Reading substitutions in a minibinder against BnaA07g37770D

The starting design is a 65-residue minibinder that has no well-defined position on its target, the Brassicaceae protein BnaA07g37770D. All structures and effects described here come from computation, not from experiment.

Target sequence: MEERKEKRIIMFPLPFPGHFNPLVQLARIFHHRGFSITIIHTSFNFPDTTHYPNFAFRTIHHHNEGEEEEDPLSKPDASGMDLVTFIRQLREGYADPFRESLKAEVGGGERACCLVSDVVWGRTTEVAAEEVGIRRMVLTTSGVASFCAFAAYPLLRDKHYLPIQGNTKFTLL

Starting design: SNLNLSGKVEIHFYIPMNEEDKENMKEMLQIVYEVIIDTQGDQMSEEEKQALKDNFQSLFDQVDS

The two are predicted to dock like this:
């Protein structure tokens, strides 16, 4: 008779509200249905975890967060960076830290049934998940607001987390 | 208009699943399907509902394969 193993999901959101909030709302639903949730999150835009007492959080740091190299995403003029370059630097800067964190989460005999990742991470999560041997569920939206609307409405009717609370689920796309 | 509110769910299998893993993945898929229906079902045409059902059936079949 095998000991019951954890119904554990590791989640890796993109660190922006339009992506983080929907993934977290899905996480709340999974947790309600008996899954334990571990969220790996970048130090960039790291959330106030006191708002999420039911989740375990792991922080990963940009590979350039050494002594003399500043994180390109934290520089004062990063907000003027074009989106493609920003996403590329995000993926590159967090690839190795994410892989190391994921290995730590599934090492030592502890299992997770799935990694749930934002599609924008692309090959960063694909390479890491393949190396570790964990299944990956990739969440893609054709529009960011659409995904926000579907994930949490039945379980969480908090207007601070559900911008379309109490009306149509349509999003402008 | 097309329903984009469900997002797109892709499952990437890197190693064979034991039966417990298959059951957990099916439960996760069922939960996502239920959330979409509960939050958007009243605004979906029957064609859109059928397309969603077919898509999730394909995902369930992938888990069992």
């Amino acid at each position: 008779m095998e000991e019951r193993k954890e119904k554990r999901i590791i989640m890796f959101p993109l660190p922006f509200p339009g992506h983080f909030n929907p993934l977290v709302q899905l996480a709340r639903i999974f947790h309600h249905r008996g899954f334990s949730i571990t969220i790996i999150h970048t130090s960039f835009n790291f959330p106030d975890t006191t708002h999420y007492p039911n989740f375990a959080f792991r922080t990963i740091h940009h590979h350039n967060e050494g002594e003399e190299e500043e994180d390109p995403l934290s520089k004062p003029d990063a907000s003027g960076m074009d989106l493609v370059t920003f996403i590329r630097q995000l993926r590159e800067g967090y690839a190795d830290p994410f892989r190391e964190s994921l290995k730590a989460e599934v090492g030592g005999g502890e299992r997770a049934c799935c990694l749930v990742s934002d599609v924008v991470w692309g090959r960063t999560t694909e390479v890491a998940a393949e190396e570790v041997g964990i299944r990956r569920m990739v969440l893609t939206t054709s529009g960011v607001a659409s995904f926000c609307a579907f994930a949490a409405y039945p379980l969480l009717r908090d207007k601070h987390y559900l911008p379309i609370q109490g009306n149509t689920k349509f999003t402008l796309l | 208009s097309n329903l984009n509110l469900s997002g797109k769910v892709e499952i990437h299998f890197y190693i064979p699943m034991n039966e417990e893993d298959k059951e957990n993945m099916k439960e996760m898929l069922q939960i996502v399907y239920e959330v979409i229906i509960d939050t958007q079902g009243d605004q979906m045409s029957e064609e859109e509902k059928q397309a969603l059902k077919d898509n999730f059936q394909s995902l369930f079949d992938q888990v069992d394969s």

Each mutant is compared with the parent sequence, meaning the best design so far, and its substitutions are carried forward only if it improves on that parent. Substitutions always refer to the binder.

Problem: What follows from N18E/I31F/Q40D, which puts an acid in a loop, and an aromatic ring and another acid in the first helix?

Solution: The mutant is disfavored by the calculation. Neither it nor the parent can be placed reliably on the target, so contacts offer no explanation, and no single substitution can be blamed.

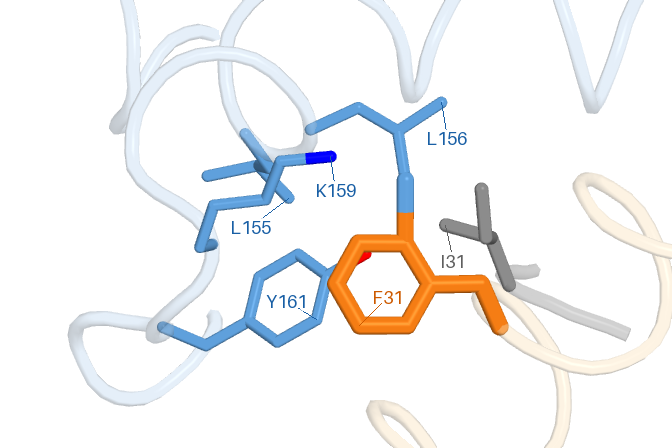
I31F near target Leu155, Leu156, Lys159 and Tyr161, with the parent laid onto the mutant's pose, the old side chain gray, the new one orange and target residues blue. These views use one predicted model apiece and draw its polar contacts as dashes; the discussion ignores those that don't recur across predictions.

Problem: Does it matter if E34G strips an acidic side chain from the first helix?

Solution: The change is predicted to be neutral. Glycine generally makes a helix more flexible, but the binding position is uncertain with either residue.

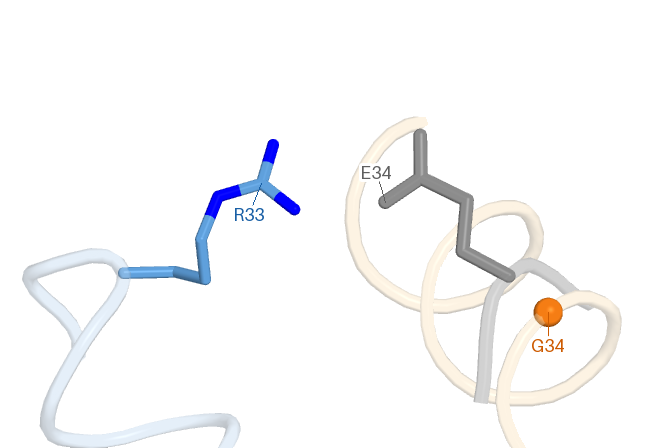
E34G, shown with target Arg33.

Problem: How does I11Q/V35I/Q40E fare, with a polar side chain in the binder's strand and extra bulk and charge in its first helix?

Solution: The calculation rates it about level with the parent. The binder still has no settled site, and the individual effects cannot be separated.

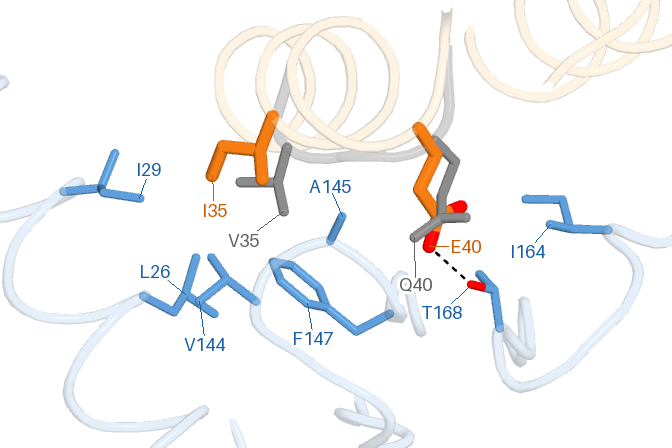
V35I/Q40E, with the parent laid onto the mutant's pose, among target residues including Leu26, Ile29, Val144 and Phe147.

Problem: What happens when I31K trades a hydrophobic helix residue for a positively charged one?

Solution: This mutant is expected to be a weaker binder. Position 31 may prefer a nonpolar side chain, although there is no trustworthy pose to show why.

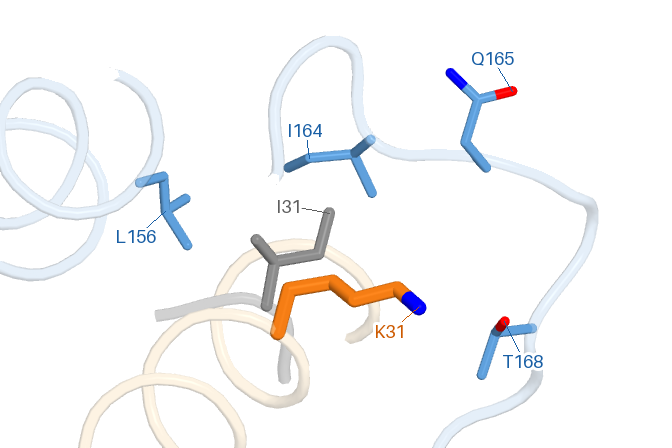
I31K near target Leu156, Ile164, Gln165 and Thr168, with the parent laid onto the mutant's pose.

Problem: E20D shortens a helix side chain while keeping its charge. What is the effect?

Solution: The calculation shows no real preference. Placement on the target remains unresolved, and Glu20 stays in the parent sequence.

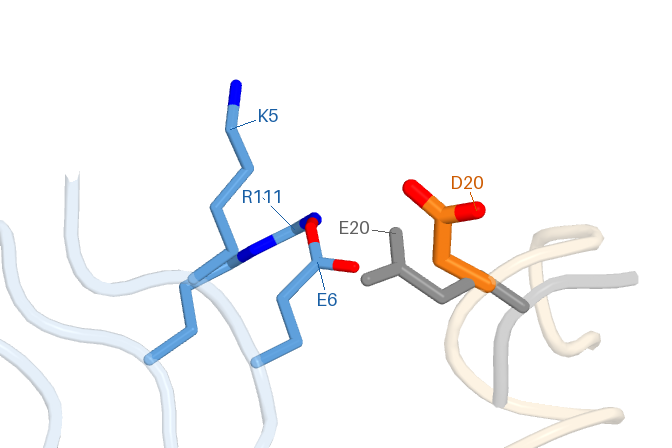
E20D, shown with target Lys5, Glu6 and Arg111.

Problem: What does E10Y do by replacing an acid in the strand with an aromatic residue?

Solution: It is predicted to be neutral. Tyrosine generally suits strands, but it does not give this binder a definite way to dock.

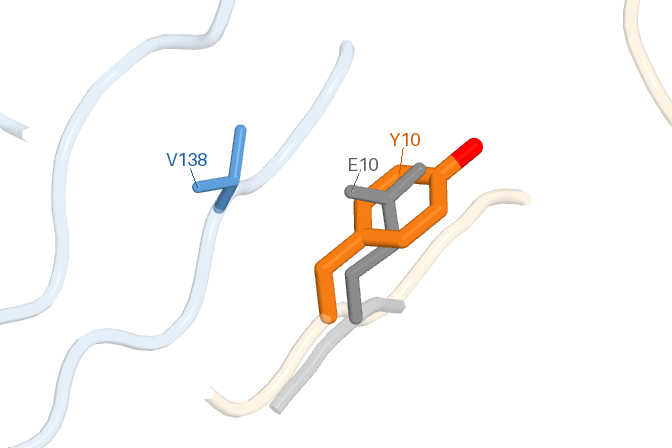
E10Y beside target Val138.

Problem: How does the design respond to P16D/N24W/T39M, which replaces a loop proline and enlarges two helix side chains?

Solution: The combination is predicted to be deleterious. With no dependable model of the complex, the cause remains open. The starting design is still the parent sequence.

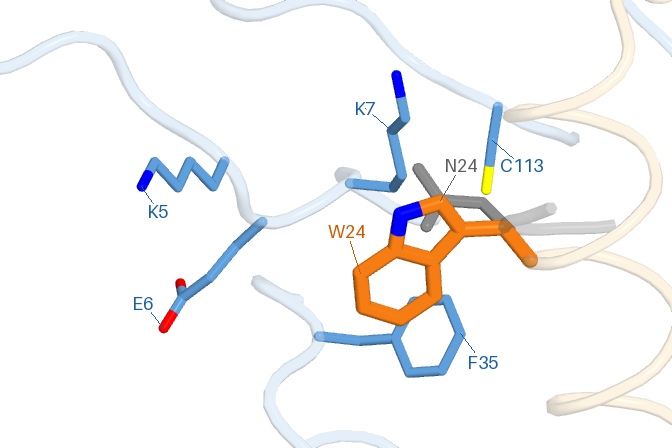
N24W, shown with target Lys5, Glu6, Lys7, Phe35 and Cys113.

Problem: What comes of F13I/D21E/V35A, which makes a loop residue aliphatic, lengthens a helix acid and trims a helix valine?

Solution: This mutant is strongly favored by the calculation and becomes the parent sequence. The binder now takes a well-defined position. Its Ile13 rests against target Arg135, its Glu21 lies along that arginine and forms salt bridges with target Arg111 and Arg135, and its Ala35 just grazes target Ile29. Glutamate may reach the arginines more easily than aspartate, but the substitutions arrive together, so none can take the credit alone.

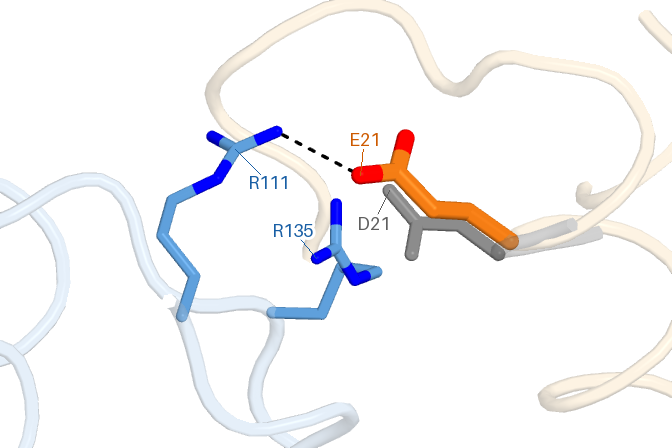
D21E, shown with target Arg111 and Arg135.

Problem: What is the result of M28A, which cuts a side chain in the first helix down to a methyl group?

Solution: The mutant is expected to be a much weaker binder. In the parent, Met28 nestles among target Ile9, Phe30, Phe35, Cys114 and Met137. With alanine, the binder loses its defined position, which suggests that filling this hydrophobic pocket anchors the complex.

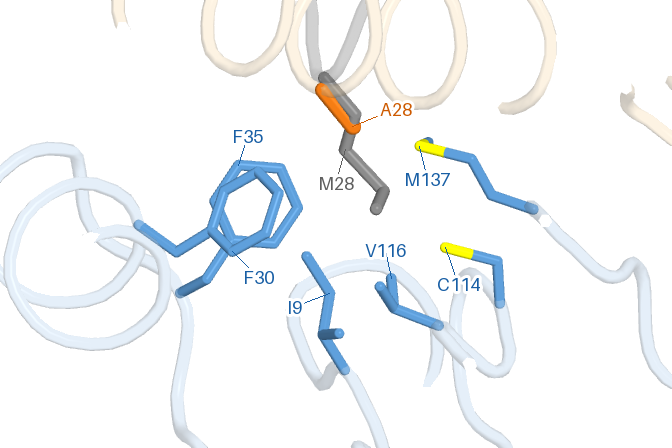
M28A among target Ile9, Phe30, Phe35, Cys114, Val116 and Met137.

Problem: And if M28W puts a large aromatic side chain at the same position?

Solution: It is predicted to be strongly deleterious, and the pose again becomes uncertain. Hydrophobicity alone is evidently not enough. The pocket probably suits the size and flexibility of methionine, with alanine too small and tryptophan too bulky and rigid.

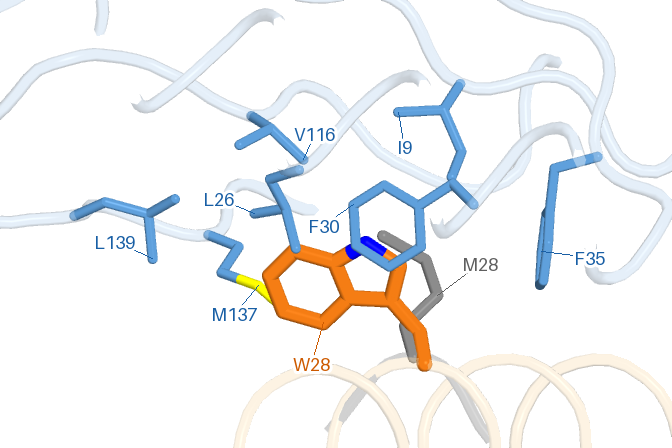
M28W laid onto the parent's pose, among target residues including Ile9, Phe30, Phe35 and Met137.

Problem: One helical turn away, how does N24Y affect the design?

Solution: The calculation strongly disfavors it. Binder Asn24 touches target Cys113, whereas tyrosine reaches target Lys7, Phe35, Ala112 and Cys114 and hydrogen bonds to the backbone of Arg8. The binder shifts, however, and its Asn4 and Ser6 lose their backbone hydrogen bonds with target Ser142 and Thr140. Making room for the ring appears to cost more elsewhere than it gains locally.

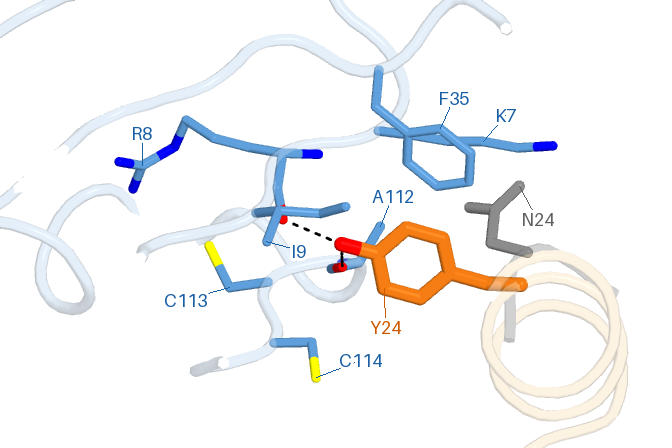
N24Y with target residues including Lys7, Arg8, Phe35 and Cys113.

Problem: S6T adds a methyl group in the loop near the binder's N-terminus. What does that do?

Solution: The substitution is predicted to be beneficial and is carried forward. Both residues pair backbone to backbone with target Thr140, while serine's additional hydrogen bond and packing against that residue disappear. The contacts therefore do not explain the gain.

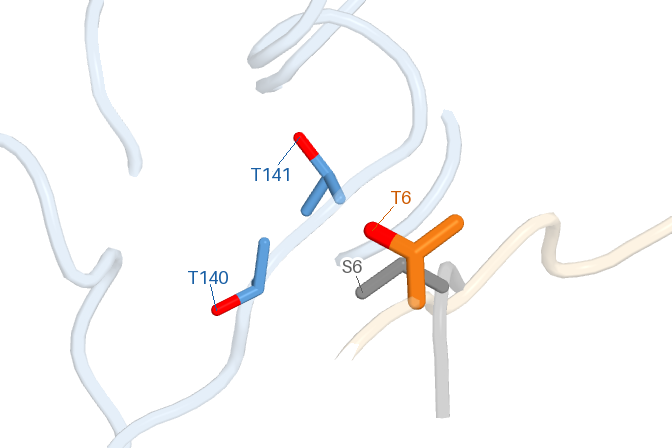
S6T beside target Thr140 and Thr141.

Problem: What changes when K8Q removes a positive charge from the same loop?

Solution: The predicted effect is neutral, so the binder keeps Lys8. Lysine only brushes target Val138 and Thr140. Glutamine hydrogen bonds to Thr140, but through its backbone, so the side chain itself seems to matter little.

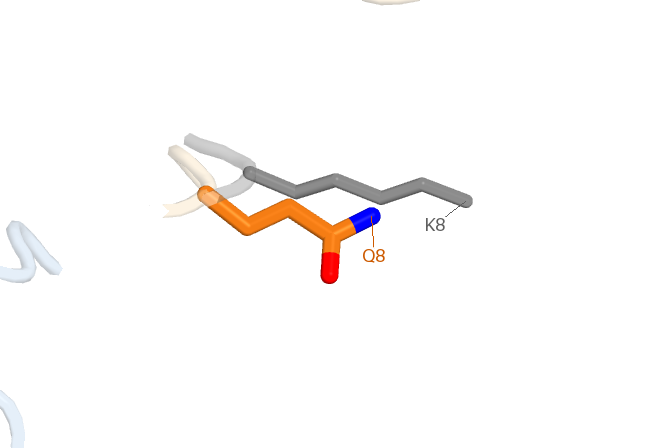
K8Q, with no target residue close enough to be drawn.

Problem: How does Y14F fare, keeping the ring of a loop tyrosine while removing its hydroxyl?

Solution: It is expected to be a much weaker binder. Tyr14 lies against target Ala129, Glu130, Gly133 and Ile134 and hydrogen bonds to Arg136. Phenylalanine holds no lasting contact, the binder moves, and its Glu21 stops packing against target Arg135. The hydroxyl likely fixes the ring in place and helps align the surrounding interface.

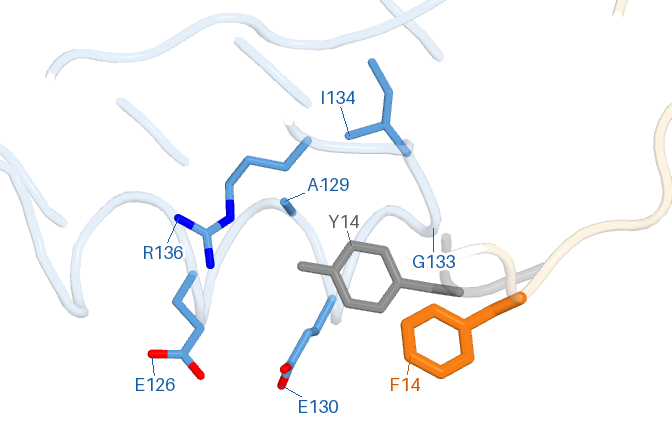
Y14F with target Glu126, Ala129, Glu130, Gly133, Ile134 and Arg136.

Problem: What is the effect of I31A, which keeps this helix position nonpolar but makes it smaller?

Solution: The mutant is disfavored by the calculation. Ile31 contacts target Ile29, Phe30, Arg33 and Phe35, of which alanine retains only Phe30 and Arg33. Binder Leu5 also loses touch with target Thr141. Together with I31K, this suggests a need for both bulk and nonpolar character.

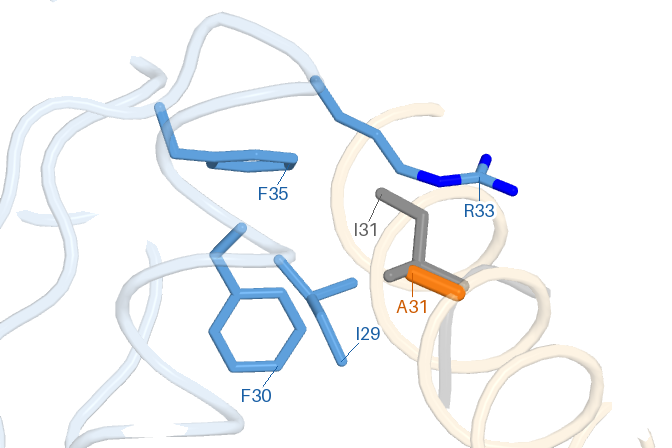
I31A with target Ile29, Phe30, Arg33 and Phe35.

Problem: What happens when N24I replaces the helix asparagine with a branched hydrophobic residue?

Solution: The mutant is expected to be a stronger binder and becomes the parent sequence. Isoleucine keeps the contact with target Cys113 and adds Phe35, while binder Thr6 gains a hydrogen bond to the backbone of target Thr141. A compact side chain seems to extend the hydrophobic patch without the displacement seen with tyrosine.

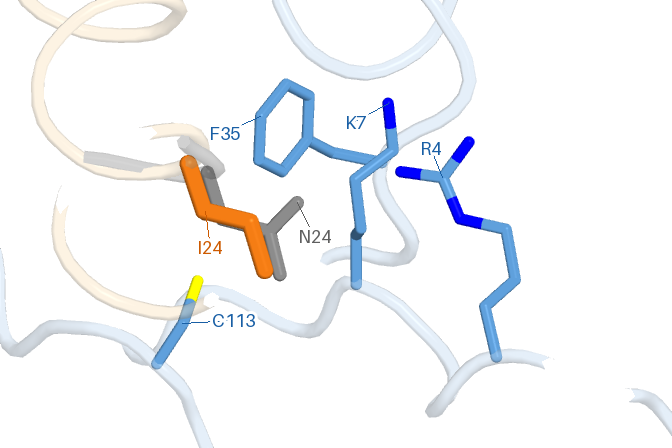
N24I with target Arg4, Lys7, Phe35 and Cys113.

Problem: Does I15N, which makes a loop residue polar, alter the prediction?

Solution: The change is predicted to be neutral and is not kept. Isoleucine leans on target Gly133, and asparagine hydrogen bonds to that glycine's backbone. One interaction plausibly compensates for the other.

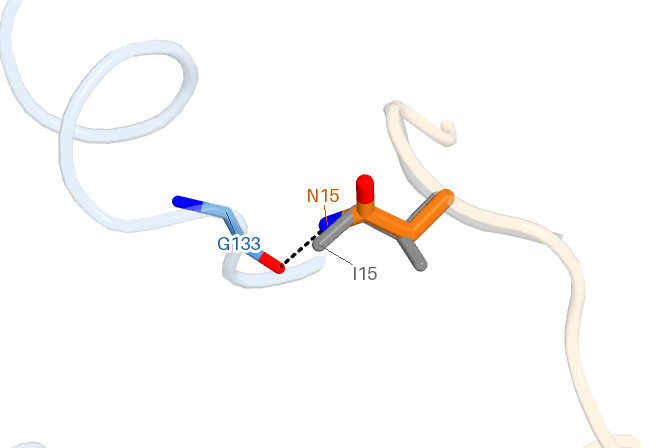
I15N beside target Gly133.

Problem: What follows from L3N/N4L/I24N, which swaps neighboring loop residues and restores asparagine in the helix?

Solution: The set is predicted to be deleterious. Binder position 3 gives up its packing against target Gln25, Leu26 and Ile29. Position 4 exchanges a backbone hydrogen bond with target Ser142 for contact with Gln25, and position 24 loses target Phe35, although binder Ile31 gains contact with target Ile29. Undoing N24I probably contributes, so the effect of the swap itself is unknown.

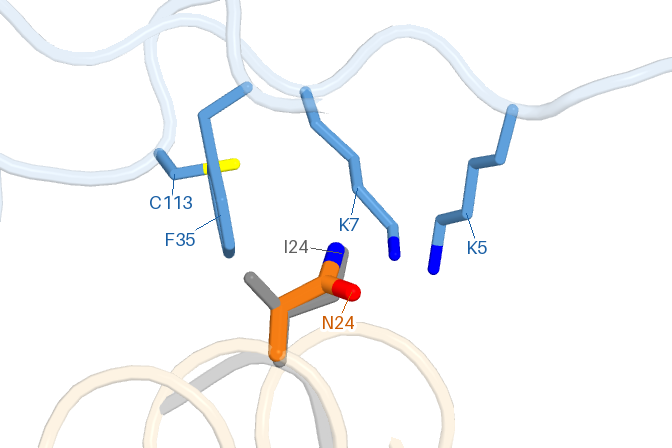
I24N with target Lys5, Lys7, Phe35 and Cys113.

Problem: How does the design respond when E21N replaces a helix acid with a shorter, uncharged amide?

Solution: The mutant is strongly disfavored by the calculation. Glu21 both packs against target Arg135 and forms a salt bridge with it, and with asparagine the binder can no longer be placed reliably. This supports an important role for glutamate, though it does not separate charge from reach.

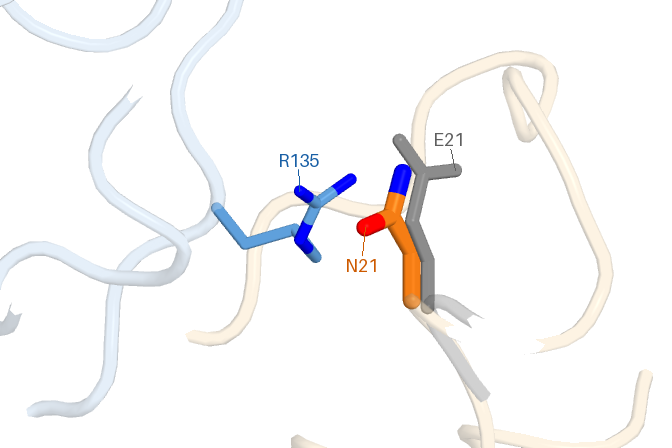
E21N laid onto the parent's pose, beside target Arg135.

The best design of the series carries S6T/F13I/D21E/N24I/V35A. It has a well-defined modelled interface and is expected to be a much stronger binder than the starting design.

Final design: SNLNLTGKVEIHIYIPMNEEEKEIMKEMLQIVYEAIIDTQGDQMSEEEKQALKDNFQSLFDQVDS

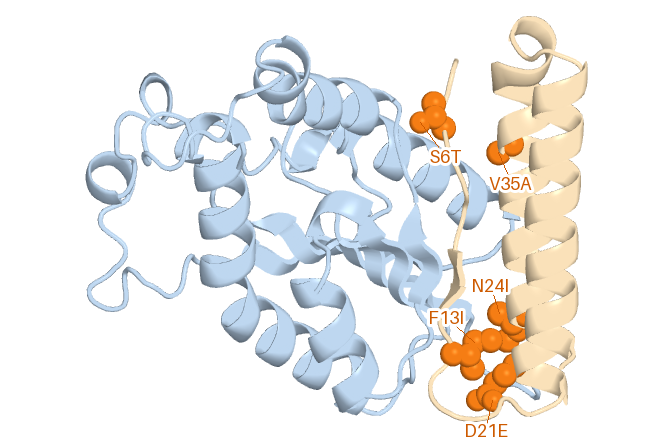
The whole final complex, with the target pale blue, the binder pale orange and the side chains that differ from the start as orange spheres.

The predictions favor a binder whose helix covers the target's hydrophobic patch around Phe30, Phe35 and Met137. Flexible methionine suits binder position 28 at the center, flanked by medium-sized aliphatic side chains, here isoleucines, at 24 and 31. Beside that patch, they favor glutamate at 21 to pair with target Arg135 and tyrosine at 14 to hydrogen bond with target Arg136.

The modelled interface also relies on backbone pairing, with binder Asn4, Thr6, Glu10 and His12 meeting target Ser142, Thr140, Val138 and Arg136, respectively. Threonine is preferred to serine at binder position 6, while positions 8 and 15 tolerate the polar replacements tried.

The calculations argue against alanine at 28 or 31, lysine at 31, large aromatic rings at 24 or 28, and loss of the hydroxyl at 14 or the long acidic side chain at 21. They also caution against adding local contacts at the price of pulling the binder's backbone away from its partners on the target.